User: Here is the target, a GTP-binding protein from Candidatus Thorarchaeota: MKHISLALIGDQKVGKTTIVNLLHKEFENQGTTYQLSTGDILYTIWELQTSSFEPARIEIFSKSFLEASQPYYRFVIIVSDSSRDDVDKIKISMKFLRQIFPNTRFAIIANKQDFENSFSSKQIEQMIKLPTLGLSAVDTTHRERLLNFIAYLIESDTGL

And the starting nanobody: QVQLVESGGGLVQPGGSLRLSCAASGFAIRNNFMSWVRQAPGEGFEWVSSINFNEITQDGDSAKGRFTTSRDDAKNTLYLQMSNLQPEDTGVYYCATPHVTPSGHIKISWGQGTQVTVSS

A model of the two together, with the target as the first chain:
Amino acid sequence: MKHISLALIGDQKVGKTTIVNLLHKEFENQGTTYQLSTGDILYTIWELQTSSFEPARIEIFSKSFLEASQPYYRFVIIVSDSSRDDVDKIKISMKFLRQIFPNTRFAIIANKQDFENSFSSKQIEQMIKLPTLGLSAVDTTHRERLLNFIAYLIESDTGL
Amino acid sequence: QVQLVESGGGLVQPGGSLRLSCAASGFAIRNNFMSWVRQAPGEGFEWVSSINFNEITQDGDSAKGRFTTSRDDAKNTLYLQMSNLQPEDTGVYYCATPHVTPSGHIKISWGQGTQVTVSS
């Protein structure tokens, strides 16, 4: 059985809880984490319940996440509202994030793609150089899209 | 009923070009990472290229500089433009996509392939 560990981080207003709720139908709430067992895969989702990238809170969160997860099947998912300010904040934070999440792969969920003046997911991927999935509230396939993105992250890790 | 149907293969002389198509039905490719894979006679499968959700491609060593992968999400079709073809490019070309089934399994769906033959 594969155990996939996802740490969702990002500013409070970017929609982290919305991402969890897209997966939530089959998830069991285990306090600060969510678990889903589907087929031969166990998903554990860790949601950082804080605003901004506060160094002390992220460092405590990272220690717990790294201790409870395996390097090959863990990801830090940075959720963004796709605004200029948020994307710039992510860009300047990446060096710090890579230091506190060693041996961990990163990806971006670019939420609120239906908002005017948002960076597109393509722009964000080109700017930050991380796998990036665009989501919007008007996309009725957003759950399928999110699950397939996770499959893409897993398969690209296993050596296409 | 996920289906992938490749087309556009054929016989071509060395140095020639072909454009392969992969028509998808039963799902929208906009929601998927898409790949081209080939199999030469008597050999295993070789990854050719992949294209992600943002049209960013990754190419295998054999394809780099000669092949271009693109997608048209509105037509639900994946393309492989091949140029400067050589006899070593002969094989069956498949499109493939990993996805999560309703039961939660990761499955790779494949087409039946299209034959490319490069011969003088």
């Amino acid at each position: 059985m594969k155990h996939i560990s996802l740490a969702l981080i990002g500013d409070q207003k970017v929609g982290k809880t919305t991402i969890v709720n897209l997966l939530h139908k089959e998830f069991e709430n285990q306090g600060t984490t969510y678990q889903l067992s589907t087929g031969d895969i166990l998903y554990t989702i860790w949601e950082l319940q804080t605003s901004s990238f506060e160094p002390a809170r992220i460092e405590i969160f990272s220690k717990s996440f790294l201790e409870a997860s395996q390097p090959y099947y863990r990801f830090v998912i940075i959720v963004s509202d796709s605004s200029r300010d948020d994307v710039d904040k992510i860009k300047i934070s990446m060096k710090f994030l890579r230091q506190i999440f060693p041996n961990t792969r990163f990806a971006i969920i670019a939420n609120k793609q239906d908002f005017e003046n948002s960076f597109s997911s393509k722009q964000i991927e080109q700017m930050i150089k991380l796998p990036t999935l665009g989501l919007s509230a008007v996309d009725t396939t957003h759950r399928e899209r999110l699950l397939n993105f996770i499959a893409y992250l897993i398969e690209s890790d296993t050596g296409l | 009923q996920v289906q992938l149907v490749e087309s556009g293969g054929g016989l071509v002389q060395p140095g020639g070009s072909l454009r392969l198509s992969c028509a998808a039905s039963g799902f929208a490719i906009r929601n998927n990472f898409m790949s081209w894979v080939r199999q030469a006679p008597g050999e295993g499968f070789e990854w050719v290229s992949s294209i992600n959700f943002n049209e960013i491609t990754q190419d295998g060593d054999s394809a780099k500089g000669r092949f271009t992968t693109s997608r048209d999400d509105a037509k639900n079709t994946l393309y492989l433009q091949m140029s400067n073809l050589q006899p070593e490019d002969t094989g069956v070309y498949y499109c493939a996509t990993p996805h999560v089934t309703p039961s939660g399994h990761i499955k790779i769906s494949w087409g039946q392939g299209t034959q490319v033959t490069v011969s003088s």

Where do they meet?

Advisor: The nanobody's CDR loops lie across the target helix bearing R145, N148 and Y152, reaching E125, L133 and T38 nearby. Numbering is sequential along each chain, not by an antibody scheme. All structures and mutation effects here are computed, not measured.

User: In CDR3, V100 rests on target L147, and its backbone hydrogen-bonds to N148. After V100L, how well does the nanobody bind?

Advisor: Better than before, by prediction, so this becomes the parent. L100 keeps both contacts and adds I150, probably because its longer side chain reaches further across the helix's nonpolar face.

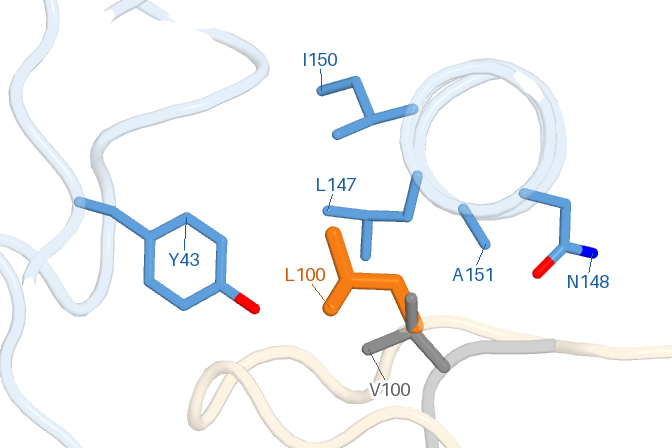
V100L beside target L147, N148 and I150, with the old side chain gray, the new one orange and target residues blue. The close-ups each come from a single predicted structure, whose polar contacts are dashed; some don't hold up in repeat predictions, and the text doesn't count them.

User: P98, also in CDR3, touches target A151. Would you expect P98V to loosen the hold?

Advisor: No, the predicted hold tightens, and the parent takes on V98. It touches A151 and now L160, while binder R30 regains bonds to target D139 and T141. Nonpolar packing or release of proline's backbone constraint could be responsible.

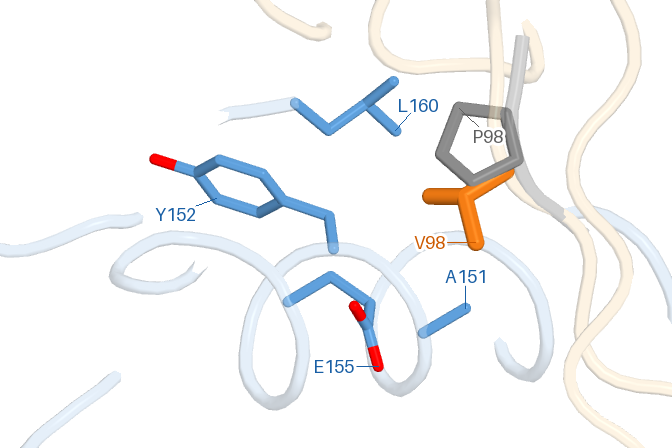
P98V with target A151, Y152, E155 and L160.

User: F53 in CDR2 sits against target L133, F149 and Y152, while L100 covers L147, I150 and A151. Is F53L/L100V predicted to bind more strongly?

Advisor: No, far more weakly, so the parent stays. L53 only grazes L133 and R145, V100 gives up I150 and A151, and binder R30 loses its bonds. Both mutations shrink a hydrophobic contact, and either could contribute.

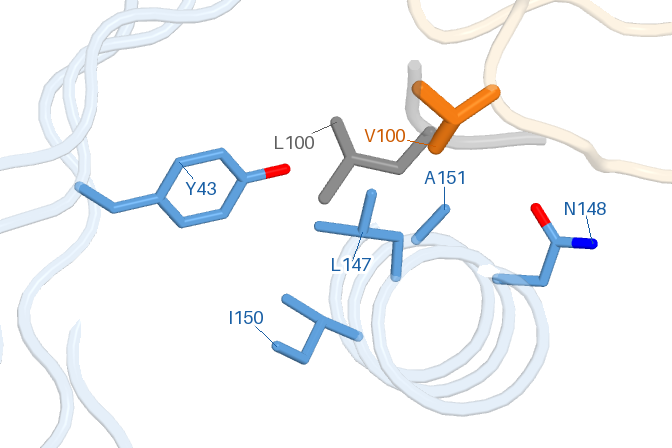
L100V with target L147, I150 and A151.

User: N31 in CDR1 hydrogen-bonds to target T141 and R145, and through its backbone to N148. Does N31G improve recognition?

Advisor: No, predicted recognition worsens, and N31 stays. Glycine makes none of those bonds, and neighboring R30 loses its own too. The asparagine likely helps hold this loop against the target.

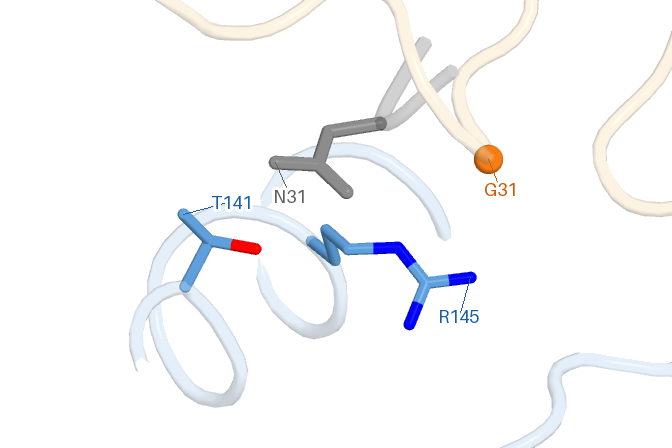
N31G with target T141 and R145.

User: P102 in CDR3 touches target E26, R143 and L147. Would P102F make the binder better?

Advisor: Probably not; it looks unchanged, and the parent keeps proline. The aromatic ring meets the same residues, so its bulk seems to find nothing new.

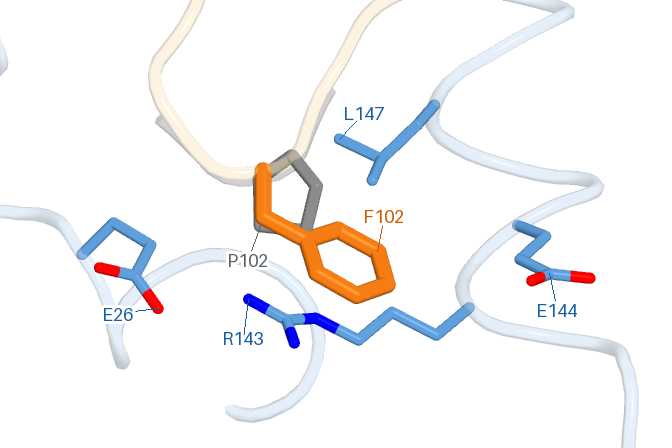
P102F with target E26, R143 and L147.

User: From that same proline, predict the direction in which P102R shifts affinity.

Advisor: Neither direction; predicted affinity holds, as does the parent. R102 lies against target R143 despite their like charges and leaves E26 and L147. This position appears to contribute little.

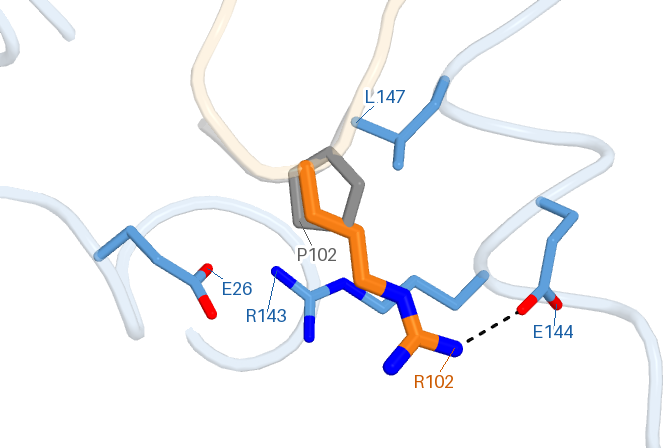
P102R with target E26, R143 and L147.

User: In CDR2, N52 hydrogen-bonds to target E125, and N54 to S121, E125 and the T132 backbone. After N52F/N54R, how well does it bind?

Advisor: Far less well, by prediction, so both asparagines stay. No reliable bound arrangement emerges. Bulky replacements plausibly disrupt the hydrogen bonds, and arginine may be repelled by target K122, but their effects cannot be separated.

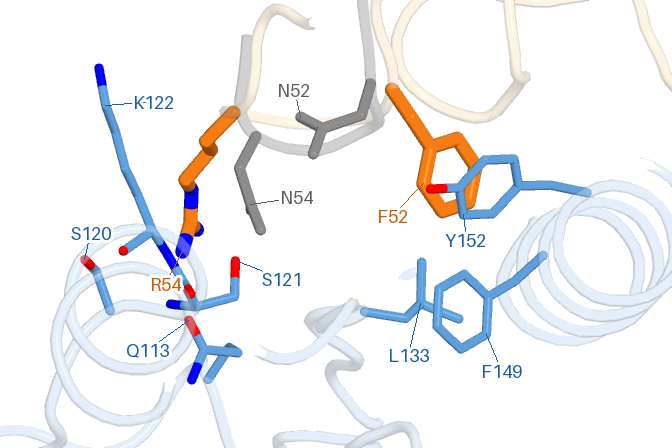
N52F/N54R laid onto the parent's pose, near target S121, K122, L133 and Y152.

User: N31 bonds to target T141, R145 and N148, while S103 in CDR3 just brushes L36 and T38. Would you expect N31V/S103G to loosen the hold?

Advisor: Yes, the predicted hold loosens, and neither is kept. V31 touches T141, E144 and R145 and retains the backbone bond to N148, but its side chain cannot hydrogen-bond. G103 stays peripheral. Given N31G, I suspect position 31, though S103G is not tested alone.

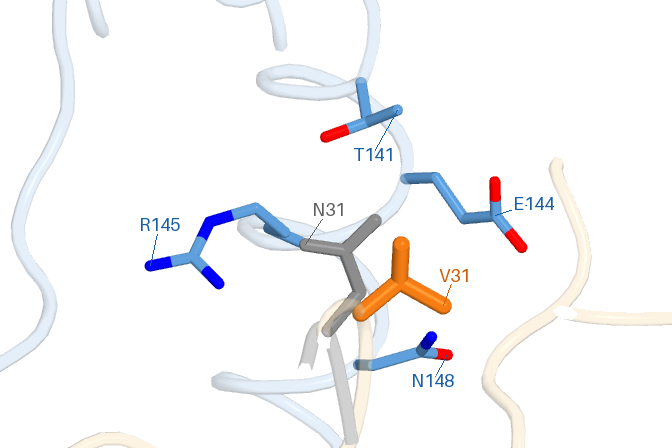
N31V with target T141, E144, R145 and N148.

User: R30 in CDR1 forms a salt bridge with target D139 and hydrogen-bonds to T141 and, through its backbone, R145. Is R30K predicted to bind more strongly?

Advisor: No, it appears comparable, and R30 stays. Lysine loses the T141 bond but preserves the salt bridge and backbone bond, which may be enough.

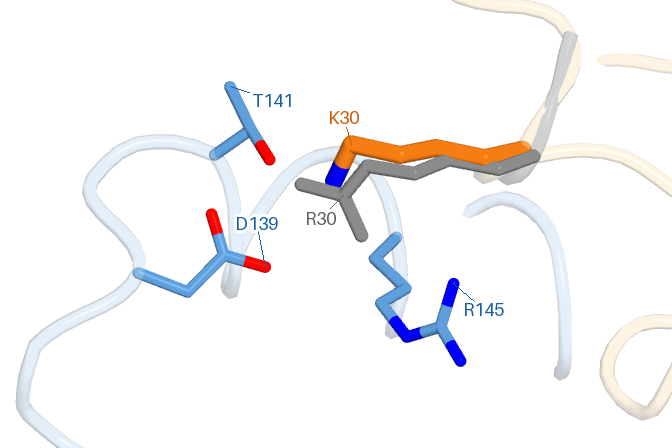
R30K with target D139, T141 and R145.

User: L100 covers target L147, I150 and A151, and G104 in CDR3 makes only a backbone hydrogen bond to Y43. Does L100M/G104W improve recognition?

Advisor: Yes, predicted recognition improves, and both enter the parent. M100 keeps leucine's contacts. W104 nestles among L6, L23, F27, L36, Y43, I45, L147 and I150, and hydrogen-bonds to the L23 backbone. Filling this hydrophobic pocket is the likely gain, though neither mutation is tested alone.

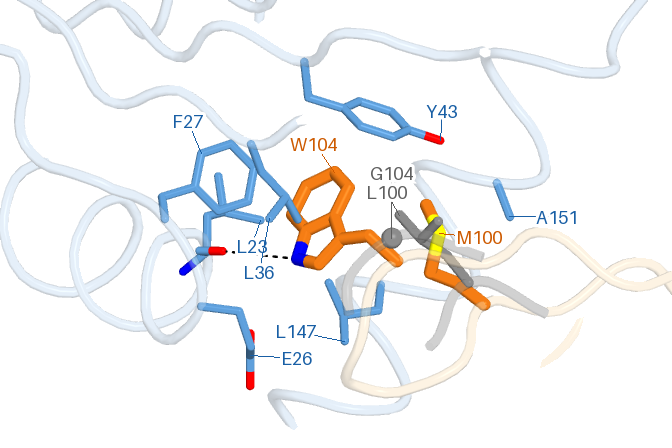
L100M/G104W with target L23, F27, L36, Y43, L147 and A151.

User: F53 still lies against target L133, F149 and Y152. Would F53K make the binder better?

Advisor: Probably not; it looks far worse and is dropped. The complex can no longer be modelled with confidence, presumably because a charged, flexible chain suits this nonpolar patch poorly.

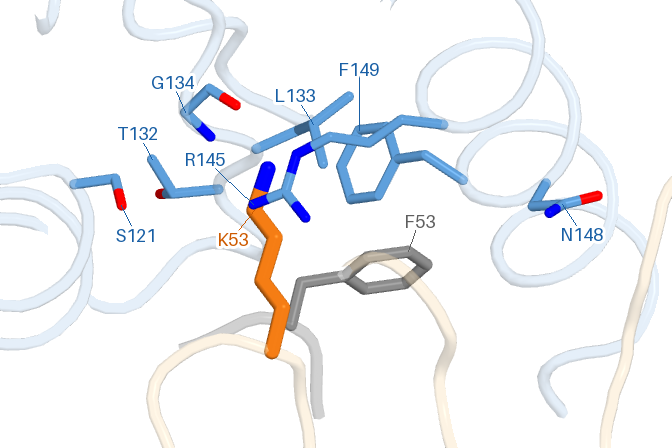
F53K laid onto the parent's pose, near target L133, R145 and F149.

User: I106 in CDR3 touches target A151, I154 and E155. Predict the direction in which I106E shifts affinity.

Advisor: Neither direction; affinity is predicted to stay level, and I106 remains. Glutamate still touches A151 and I154 and gains a salt bridge with K2. Repulsion from E155, or the contacts binder W104 loses, may offset that.

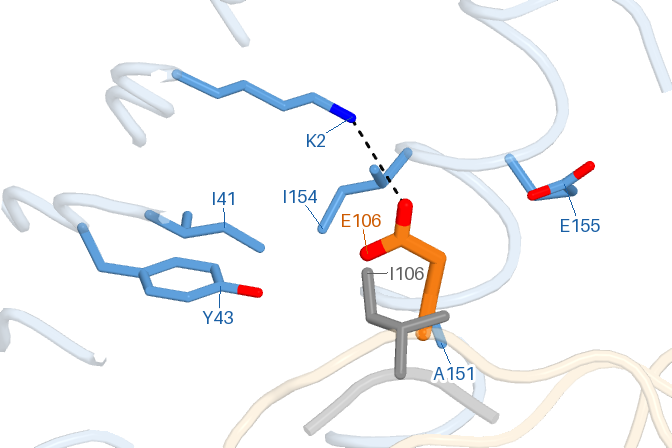
I106E with target K2, A151, I154 and E155.

User: Take F53 again, on target L133, F149 and Y152. After F53Q, how well does it bind?

Advisor: Less well, by prediction, so the parent stands. Q53 hardly reaches L133 and R145, and binder R30 loses its bonds. A neutral amide apparently cannot replace the ring's packing.

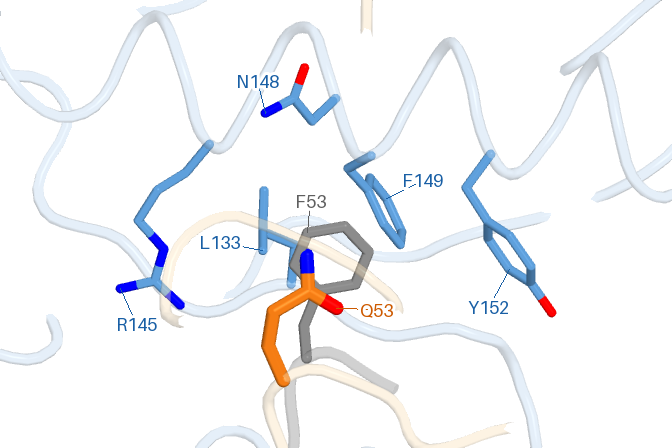
F53Q with target L133, R145, F149 and Y152.

User: Would you expect F53S, on that same patch, to loosen the hold?

Advisor: Yes, the predicted hold is far looser, and F53 stays. Serine merely skims L133, and binder R30's bonds go again. The ring may both cover this patch and help seat CDR1.

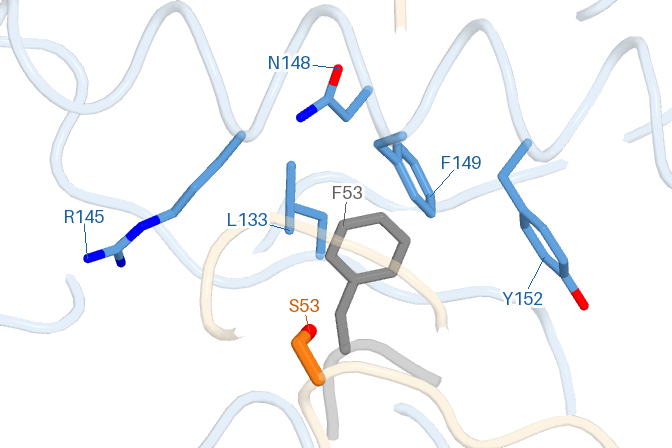
F53S with target L133, F149 and Y152.

User: W104 fills the pocket around target L23, F27 and Y43. Is W104F predicted to bind more strongly?

Advisor: No, it appears comparable, so W104 remains. F104 touches E26, F27, L36, Y43 and L147, with a backbone bond to Y43. A smaller ring seems sufficient, even without the bond to L23.

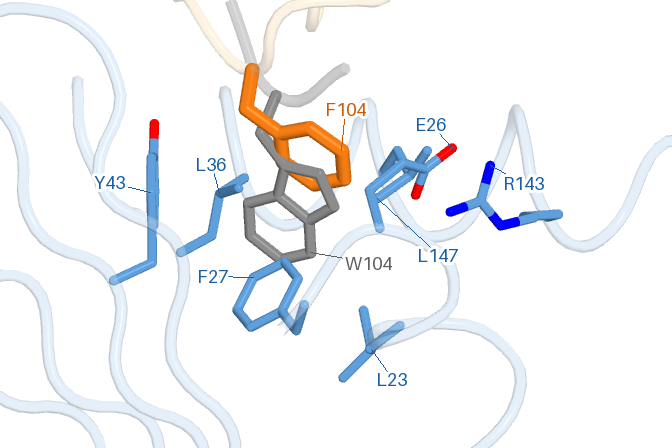
W104F with target L23, E26, F27, L36, Y43 and L147.

User: Which design comes out best?

Advisor: The one carrying P98V/V100M/G104W, predicted to bind far better than the start: QVQLVESGGGLVQPGGSLRLSCAASGFAIRNNFMSWVRQAPGEGFEWVSSINFNEITQDGDSAKGRFTTSRDDAKNTLYLQMSNLQPEDTGVYYCATVHMTPSWHIKISWGQGTQVTVSS

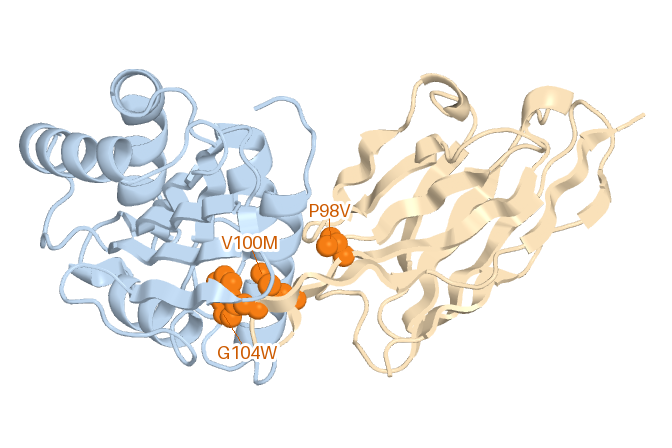
The final complex, with the target pale blue, the binder pale orange and the changed side chains as orange spheres.

User: So what does this target want from a binder?

Advisor: The predictions favor hydrophobic packing flanked by polar anchors. Binder position 53 wants phenylalanine against target L133, F149 and Y152. In CDR3, they favor valine at 98 near target A151, leucine or methionine at 100 on L147 and I150, and tryptophan or phenylalanine at 104 by F27 and Y43.

For the polar anchors, they favor binder N31 bonding to target T141 and R145, and N52 and N54 facing E125. Arginine or lysine serves at 30, opposite target D139. Positions 102 and 106 tolerate the changes tried without gaining from them.

Avoid smaller or polar side chains at 53, losing the amide at 31, and bulky replacements at 52 and 54 together.